# Reading an Acidic, Glycine-Rich Surface: An Antibody Fv against a Bacterial Redoxin Domain

How does an antibody hold a surface that offers an exposed tryptophan, several acidic side chains, a flexible glycine-rich loop and a short stretch of helix, all at once? Each feature asks for a different chemistry, and the loops that answer them must fit together. The target here is a redoxin domain-containing protein from bacteria, and the binder is an antibody Fv, a heavy-chain and a light-chain variable domain. The structures and the outcomes below are all computed, not measured: they are likely, but no experiment has verified them.

Target sequence: MTSSWKRSAATLAVFVITLAGCASQAQKGLEKPPSSKPASTRNAAPNFTLKDVDGKPVSLADYKGKVVLLNFWATWCGPCKIEIPWFIEFQKTYKDKGFTVIGVALDDEGWEAVKPYISDKQVNYPVVTGTTAVEQLYGGIDALPTTFIIDKEGRIANTHVGLVSRKEYESDINELLQ

Starting binder, heavy and light chains: VH: QVQLQQSGADLVRPGASVKLSCTASGFFLAFFRLHWVKQRPEQGLEWIGRITAESGSTKYAPKFQDKATLTADTSSNTAYLQLSSLTSEDTAVYYCGRFSSYDSWGQGTTLTVSS VL: DIVMTQSQKLMSTSVGDRVSITCKASQIVDIIVAWYQQKPGQSPKPLIYLASKRHTGVPDRFTGSGSGTDFTLTINNVQSDDLADYFCLQNYVLPYTFGAGTKLELK

A model of the two together, with the target as the first chain:
């Protein structure tokens, strides 16, 4: 009486599991999702001129023609420290293909905190200290890390808030480099 | 849901100190800067300062440099505003908040300084 | 410190009107100005950031404009629920500074 429906349910569950081939077809049917916005929907990245460790100006507008990974970070930010080794390798791998990283450090202590960190880690890309104005132009950088992927025309193609995978960054970069 | 829950109204004597609290839910203070604002009916809104919760680093408006002390405890997701040497000028509503695209404000804490 | 001046302390209006509330910065602040609405007994409600970007849930009848030193909050088709105090803020440089506010009331 009551036990017959329990056995029928268990038998049906076993037959459902034998469809492992459907998982392979589902993977085959999934194209890589686009990691960046269509070009027609992109907004211009706000320009800035900020100073590097030597006090020399670095202007975002000077990087038109290159894909820019613009990274807002701080020396006290744990997830930021996970990403920085990846950005060092991206700079090495992609710089001669029309790519650069730009790091915008937000430490309140400025270069006193930032300079020893970038020297110790041998950061190989431009680093500048941010200003309140630049943070606000990018929507208020109150969460770290925050990274903007900027296309060759100087438009924001993608935005990453918090830690994302190395693979996701490489997909963004390669898509925009073509 | 992002919320900033502030401590309840307080009545204190001139010359005392008070510590107001602001507890975040729906986000981690460790990843944010938190701001404090004073409001009086005749003087409007005044920015007191901000704290970078993870590092403890602070910035203050000049008029609050010797009045206010900002601290944070990231393990309890709570920021604090301490006001010292209270006078009647410190009677106000105090808000904690975030700005720009993350803009959100606590409900405010009414502080009354009265003999 | 940058002074944010709202020259109109009180504005009288009628439901359905178009109202413009102005704010002038004592120095250039680019587009880095925000607008807030406040009703009695409530915390400020964010309306606009970066001079013209509406916060989520803010009705389309609220528009912000301006750059440099001159900024305007425009309310089209004023509703009775829009009767409140309105403040501008510069968050371009520290210390952040607010305008003194403009009260919008019925005629």
């Amino acid at each position: 009486m009551t036990s017959s429906w329990k056995r029928s349910a268990a038998t049906l569950a076993v037959f459902v599991i034998t469809l492992a081939g459907c998982a392979s077809q589902a993977q085959k049917g999934l194209e890589k999702p686009p990691s960046s916005k269509p070009a027609s929907t992109r907004n211009a990245a706000p320009n800035f001129t900020l100073k590097d460790v030597d006090g020399k100006p670095v202007s975002l507008a000077d990087y038109k023609g290159k894909v820019v990974l613009l990274n807002f970070w701080a020396t006290w930010c744990g997830p930021c420290k996970i990403e920085i080794p990846w950005f060092i390798e991206f700079q090495k791998t992609y710089k001669d293909k029309g790519f650069t990283v730009i790091g915008v450090a937000l430490d309140d202590e400025g270069w006193e905190a930032v300079k020893p960190y970038i020297s110790d880690k041998q950061v190989n890309y431009p680093v500048v200290t941010g200003t309140t104005a630049v943070e606000q132009l990018y929507g208020g950088i109150d969460a770290l890390p925050t990274t903007f992927i900027i296309d060759k025309e100087g438009r924001i193609a993608n935005t990453h808030v918090g830690l994302v995978s190395r693979k996701e960054y490489e997909s963004d970069i390669n898509e925009l480099l073509q | 849901q992002v919320q900033l829950q502030q401590s309840g109204a307080d009545l204190v004597r001139p010359g005392a100190s008070v510590k107001l609290s602001c507890t975040a839910s729906g986000f981690f203070l460790a990843f944010f800067r938190l701001h404090w604002v004073k409001q009086r009916p005749e003087q409007g809104l005044e920015w007191i300062g901000r704290i970078t919760a993870e590092s403890g680093s602070t910035k203050y408006a000049p008029k609050f440099q010797d009045k206010a002390t900002l601290t944070a405890d990231t393990s309890s997701n709570t920021a604090y505003l301490q006001l010292s040497s209270l006078t009647s000028e410190d009677t106000a509503v105090y808000y904690c908040g975030r700005f720009s695209s993350y803009d959100s404000w606590g409900q405010g804490t009414t502080l009354t300084v009265s003999s | 410190d940058i002074v944010m001046t709202q020259s109109q302390k009180l504005m009288s209006t009628s439901v359905g009107d178009r109202v413009s509330i102005t704010c002038k910065a004592s120095q250039i602040v680019d587009i880095i100005v925000a607008w807030y609405q406040q009703k009695p007994g409530q915390s400020p409600k964010p309306l606009i950031y970066l001079a013209s970007k509406r916060h989520t849930g803010v009705p389309d009848r609220f528009t912000g404009s301006g750059s440099g030193t001159d900024f305007t909050l425009t309310i089209n088709n004023v509703q009775s629920d829009d009767l409140a105090d309105y403040f501008c803020l510069q968050n371009y440089v520290l210390p952040y500074t607010f305008g003194a506010g403009t009260k919008l009331e019925l005629k």

Residues are numbered sequentially along each chain, not by an antibody scheme. On the target, W76 lies next to the acidic pair D108 and E109; the helix carrying A133, E135, Q136 and L137 leads into the loop G139 to L144. In the starting model, heavy-chain R50 and R33 form salt bridges with target D108 and E135. Heavy-chain T52, E54 and S55 pack on W76, and CDR-H3 reaches Q136 and G139. The light chain covers the helix, with I31, I32 and L50 around L137, and Y92 against A133.

## Heavy-chain F31→W with S55→F

The variant carrying F31→W in CDR-H1 and S55→F in CDR-H2 shows a large loss of predicted affinity. In the starting design, F31 only grazes target D142, A143 and L144, while S55 packs on W76. With both swaps in place, the model finds no placement it can trust, so the new contacts cannot be read. Both side chains grow, and crowding is a plausible cause, but the pair does not show which swap matters more. The starting design remains the working design.

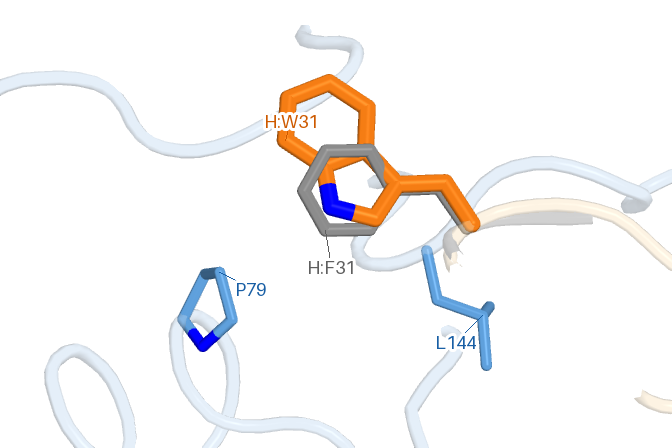
Heavy-chain F31→W near target P79 and L144, with the old side chain in gray, the new one in orange and the target's residues in blue. In every panel, a dashed line is a polar contact in that particular model; the text counts only contacts that most of the models share.

## Heavy-chain R50→S

The binder bearing R50→S in CDR-H2 is predicted to stick to the target far worse than the working design. R50 forms a salt bridge with target D108. Serine is short and uncharged, so it cannot replace that bond, and the model no longer settles on a reliable pose. The likely reason is that an acidic residue loses its charged partner. R50 stays.

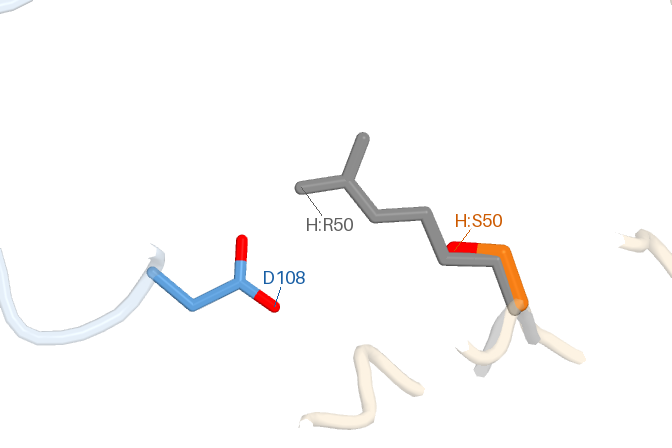
Heavy-chain R50→S opposite target D108.

## Heavy-chain S100→F

Under S100→F, in CDR-H3, the predicted affinity of the binder moves sharply downward. S100 makes a hydrogen bond to target Q136 in the working design. Phenylalanine has no side-chain group to make such a bond, and it is much bulkier; either property could explain why no dependable pose emerges. The serine is kept.

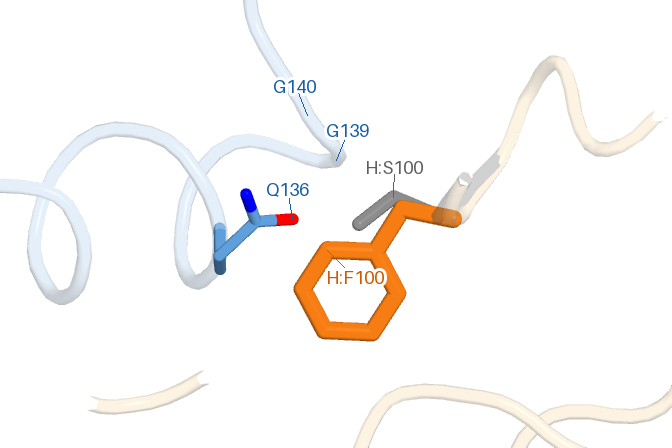
Heavy-chain S100→F beside target Q136, G139 and G140.

## Heavy-chain F31→Y with T52→V

The variant joining F31→Y in CDR-H1 to T52→V in CDR-H2 shows a clear gain in predicted affinity. Y31 now forms a backbone-to-backbone hydrogen bond with target L144, where F31 made only slight contact with the loop. V52 packs on W76, as T52 did. Valine's less polar side chain may suit the tryptophan, but the two swaps arrive together and their shares cannot be separated. Both enter the working design.

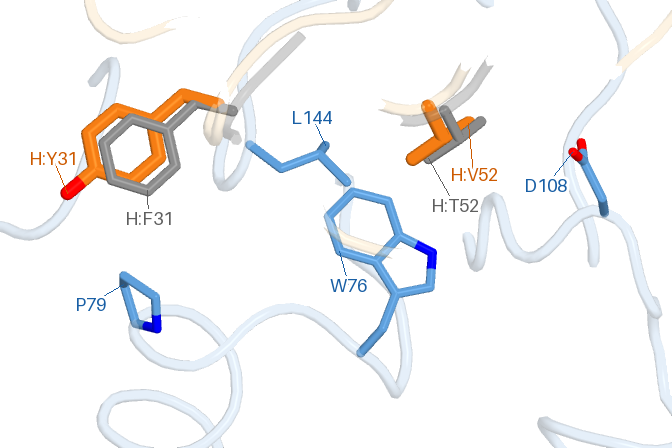
Heavy-chain F31→Y and T52→V, with target W76, P79, D108 and L144.

## Heavy-chain Y102→N

The binder bearing Y102→N in CDR-H3 is expected to stick to the target better than the working design. Y102 packs on target A143; N102 gives that up and lightly touches D142 instead. The whole pose shifts with it. The backbone of F99 gains a hydrogen bond to Q136, and S100 trades its bond to Q136 for one to D142 while packing on G140. A smaller side chain at 102 may let the loop settle closer, though the shift makes this hard to prove. N102 is carried forward.

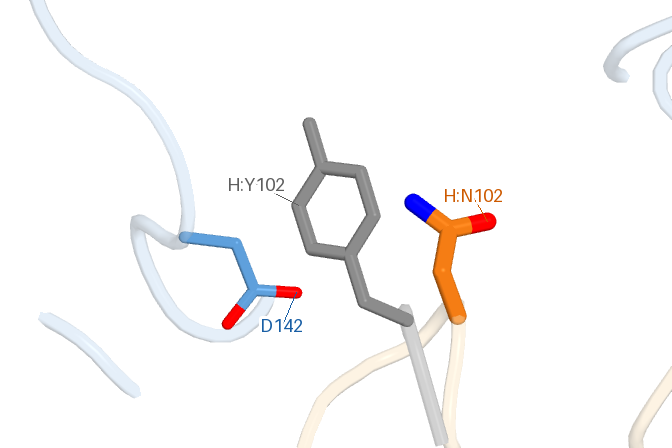
Heavy-chain Y102→N near target D142.

## Heavy-chain F99→Q

Under F99→Q, in CDR-H3, the predicted affinity moves clearly downward. The backbone of F99 holds target Q136 through a hydrogen bond. In the variant that bond is gone, and Q99 makes only marginal contact with Q136 and G140. Since the lost bond belongs to the backbone, the side chain probably matters indirectly, perhaps by helping to hold the loop in shape. F99 stays.

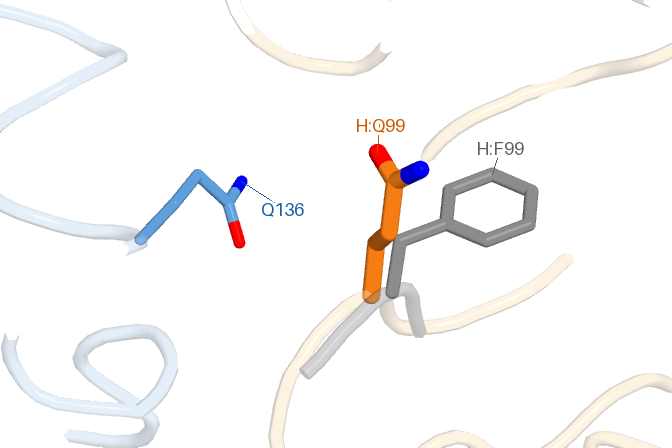
Heavy-chain F99→Q beside target Q136.

## Heavy-chain R50→K

The variant with R50→K, in CDR-H2, shows a large loss of predicted affinity. Yet K50 still forms a salt bridge with target D108, just as R50 does. Around it, R33 exchanges a hydrogen bond to the backbone of L106 for one to the backbone of I141, S57 no longer packs on D108, and R98 gains a salt bridge with D142. This tally does not account for so large a drop. It suggests only that positive charge alone is not enough at this position. R50 is retained.

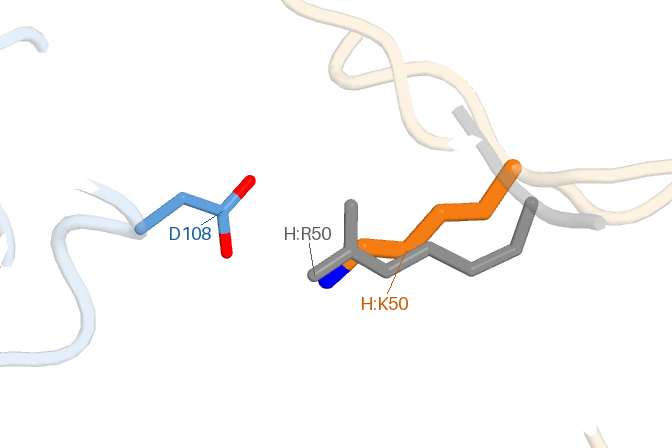
Heavy-chain R50→K opposite target D108.

## Light-chain L94→E

The binder bearing L94→E in CDR-L3 is predicted to stick to the target better than the working design. Both the old leucine and the new glutamate barely reach target T132, and no other contact is seen to change. The swap replaces a hydrophobic side chain with a charged one, but the contacts do not explain the gain. E94 joins the working design.

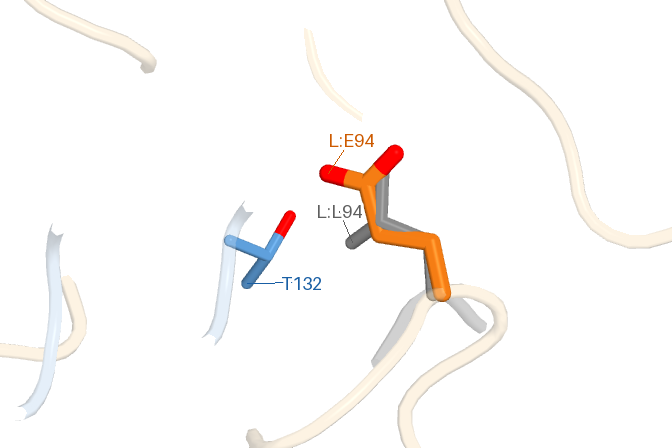
Light-chain L94→E near target T132.

## Heavy-chain S101→M with light-chain L50→M

Under S101→M in CDR-H3 and L50→M in CDR-L2, the predicted affinity falls steeply. The side chain of S101 hydrogen-bonds to the backbone of target G139; methionine cannot, although the backbone-to-backbone bond at this position survives. Light-chain M50 still packs on L137 and adds G139. The pose shifts, and three contacts disappear: the F99 backbone bond to Q136, the S100 bond to D142, and the packing of light-chain I32 on A133. The lost serine bond may contribute, but the pair leaves the blame unassigned. Neither swap is kept.

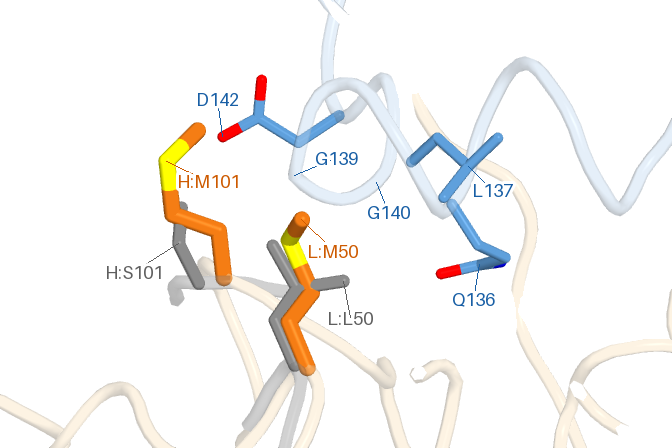
Heavy-chain S101→M and light-chain L50→M around target Q136, L137, G139, G140 and D142.

## Heavy-chain S55→M

The variant carrying S55→M in CDR-H2 shows a plain loss of predicted affinity. Serine and methionine both pack on target W76, so the listed contact is unchanged. The longer side chain may simply be harder to accommodate here, a reading that also fits the earlier pair containing S55→F. The working design keeps S55.

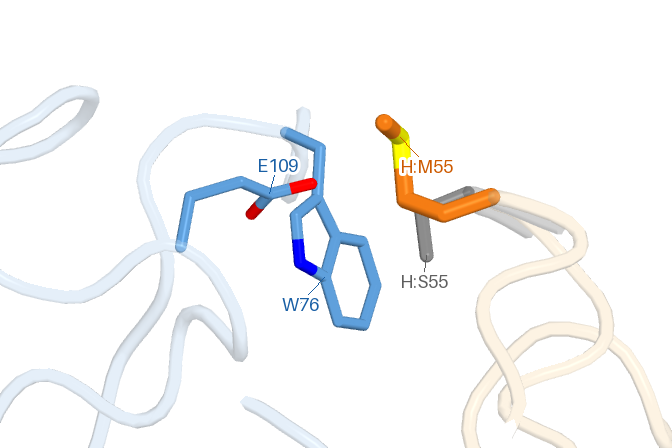
Heavy-chain S55→M near target W76 and E109.

## Heavy-chain E54→K

The binder bearing E54→K in CDR-H2 is predicted to stick to the target better than the working design. Position 54 packs on target W76 before and after the swap. The pose shifts, however, and heavy-chain F32 now packs on W76, L106 and I141 as well. The change from negative to positive may also suit a surface that carries D108 and E109 nearby. K54 is carried forward.

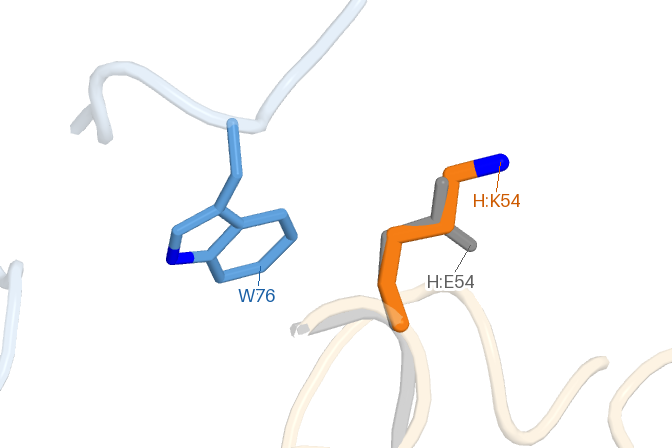
Heavy-chain E54→K against target W76.

## Heavy-chain R50→L

Under R50→L, in CDR-H2, the predicted affinity moves far downward. Leucine has bulk but no charge, so the salt bridge from R50 to target D108 has no replacement, and the model offers no credible pose. Leaving the aspartate without a charged partner is the probable cost, as with serine. R50 remains.

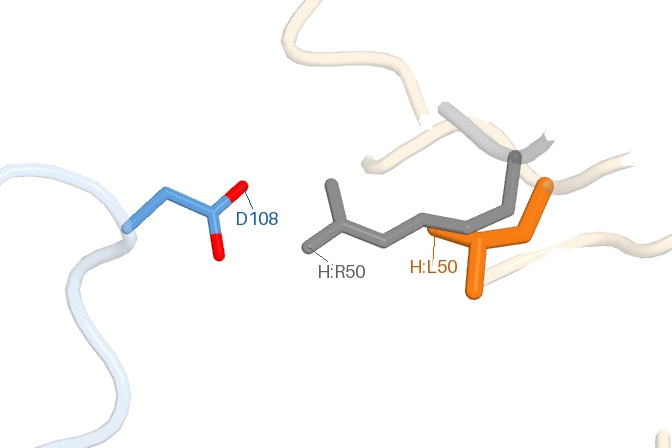
Heavy-chain R50→L opposite target D108.

## Heavy-chain S57→Y with R98→K

The variant pairing S57→Y in CDR-H2 with R98→K in CDR-H3 shows a clear loss of predicted affinity. S57 hydrogen-bonds to target D108; Y57 packs on D108 and E109 and bonds to E109 instead. K98 keeps the salt bridge with D142 but not the packing that R98 had there. Elsewhere, R33 gains a salt bridge with D108, while Y31 loses its backbone bond to L144 and F32 leaves W76 and L106. The new contacts may not repay those losses, and the two swaps cannot be judged apart. Both are set aside.

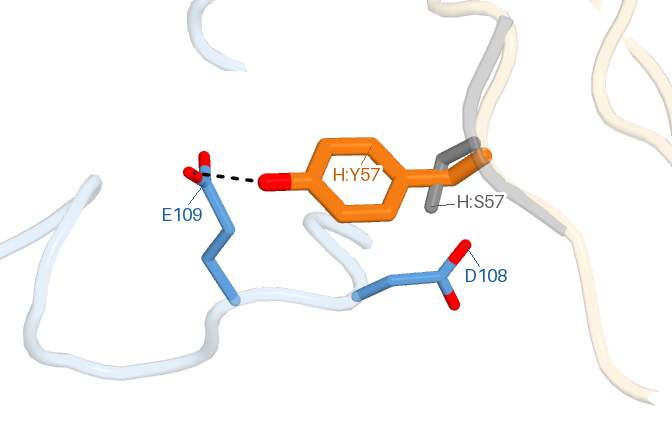
Heavy-chain S57→Y beside target D108 and E109.

## Light-chain Y92→F

The binder bearing Y92→F in CDR-L3 is predicted to stick to the target about as well as the working design. Both residues pack on target A133 and share a backbone-to-backbone hydrogen bond with it. The swap removes only a hydroxyl, which seems to contribute little here. With no gain to carry forward, Y92 stays.

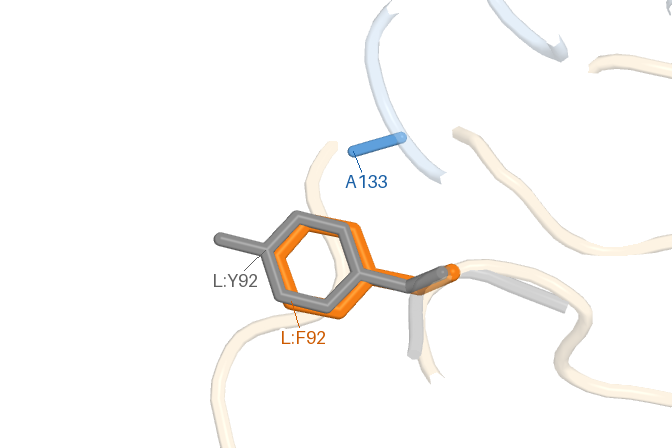
Light-chain Y92→F against target A133.

## The best design

The best design carries heavy-chain F31→Y, T52→V, E54→K and Y102→N, with light-chain L94→E. Its predicted affinity is far better than that of the starting binder.

Final binder, heavy and light chains: VH: QVQLQQSGADLVRPGASVKLSCTASGFFLAYFRLHWVKQRPEQGLEWIGRIVAKSGSTKYAPKFQDKATLTADTSSNTAYLQLSSLTSEDTAVYYCGRFSSNDSWGQGTTLTVSS VL: DIVMTQSQKLMSTSVGDRVSITCKASQIVDIIVAWYQQKPGQSPKPLIYLASKRHTGVPDRFTGSGSGTDFTLTINNVQSDDLADYFCLQNYVEPYTFGAGTKLELK

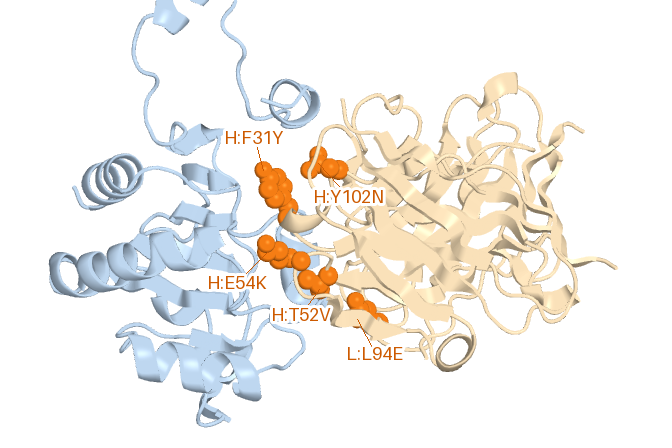
The whole complex, with the target in pale blue, the binder in pale orange and the side chains that differ from the starting binder as orange spheres.

## What this target wants from a binder

The predictions favor arginine at heavy-chain 50, facing target D108. Serine, leucine and even lysine all cost heavily there, so charge appears necessary but not sufficient. Next to it, the tryptophan W76 is best met by a small residue at 55 and by lysine rather than glutamate at 54. Valine at 52 is favored only as part of a pair with Y31, whose backbone reaches L144.

In CDR-H3, the predictions favor keeping F99 and a small, polar S100, and placing asparagine at 102, which hydrogen-bonds to D142 in the final model. S101 is worth keeping for its bond to G139, though its swap was tested only alongside another. The same doubt covers S57 and R98, which meet D108 and D142.

On the light chain, glutamate is favored at 94 for reasons the contacts do not reveal, and position 92 accepts tyrosine or phenylalanine equally. I31, I32 and L50 give the helix a hydrophobic cover around L137; L50 was changed only in a pair, and the isoleucines not at all. What to avoid, above all, is leaving D108 without its arginine, or forcing bulk into the places where small serines now sit.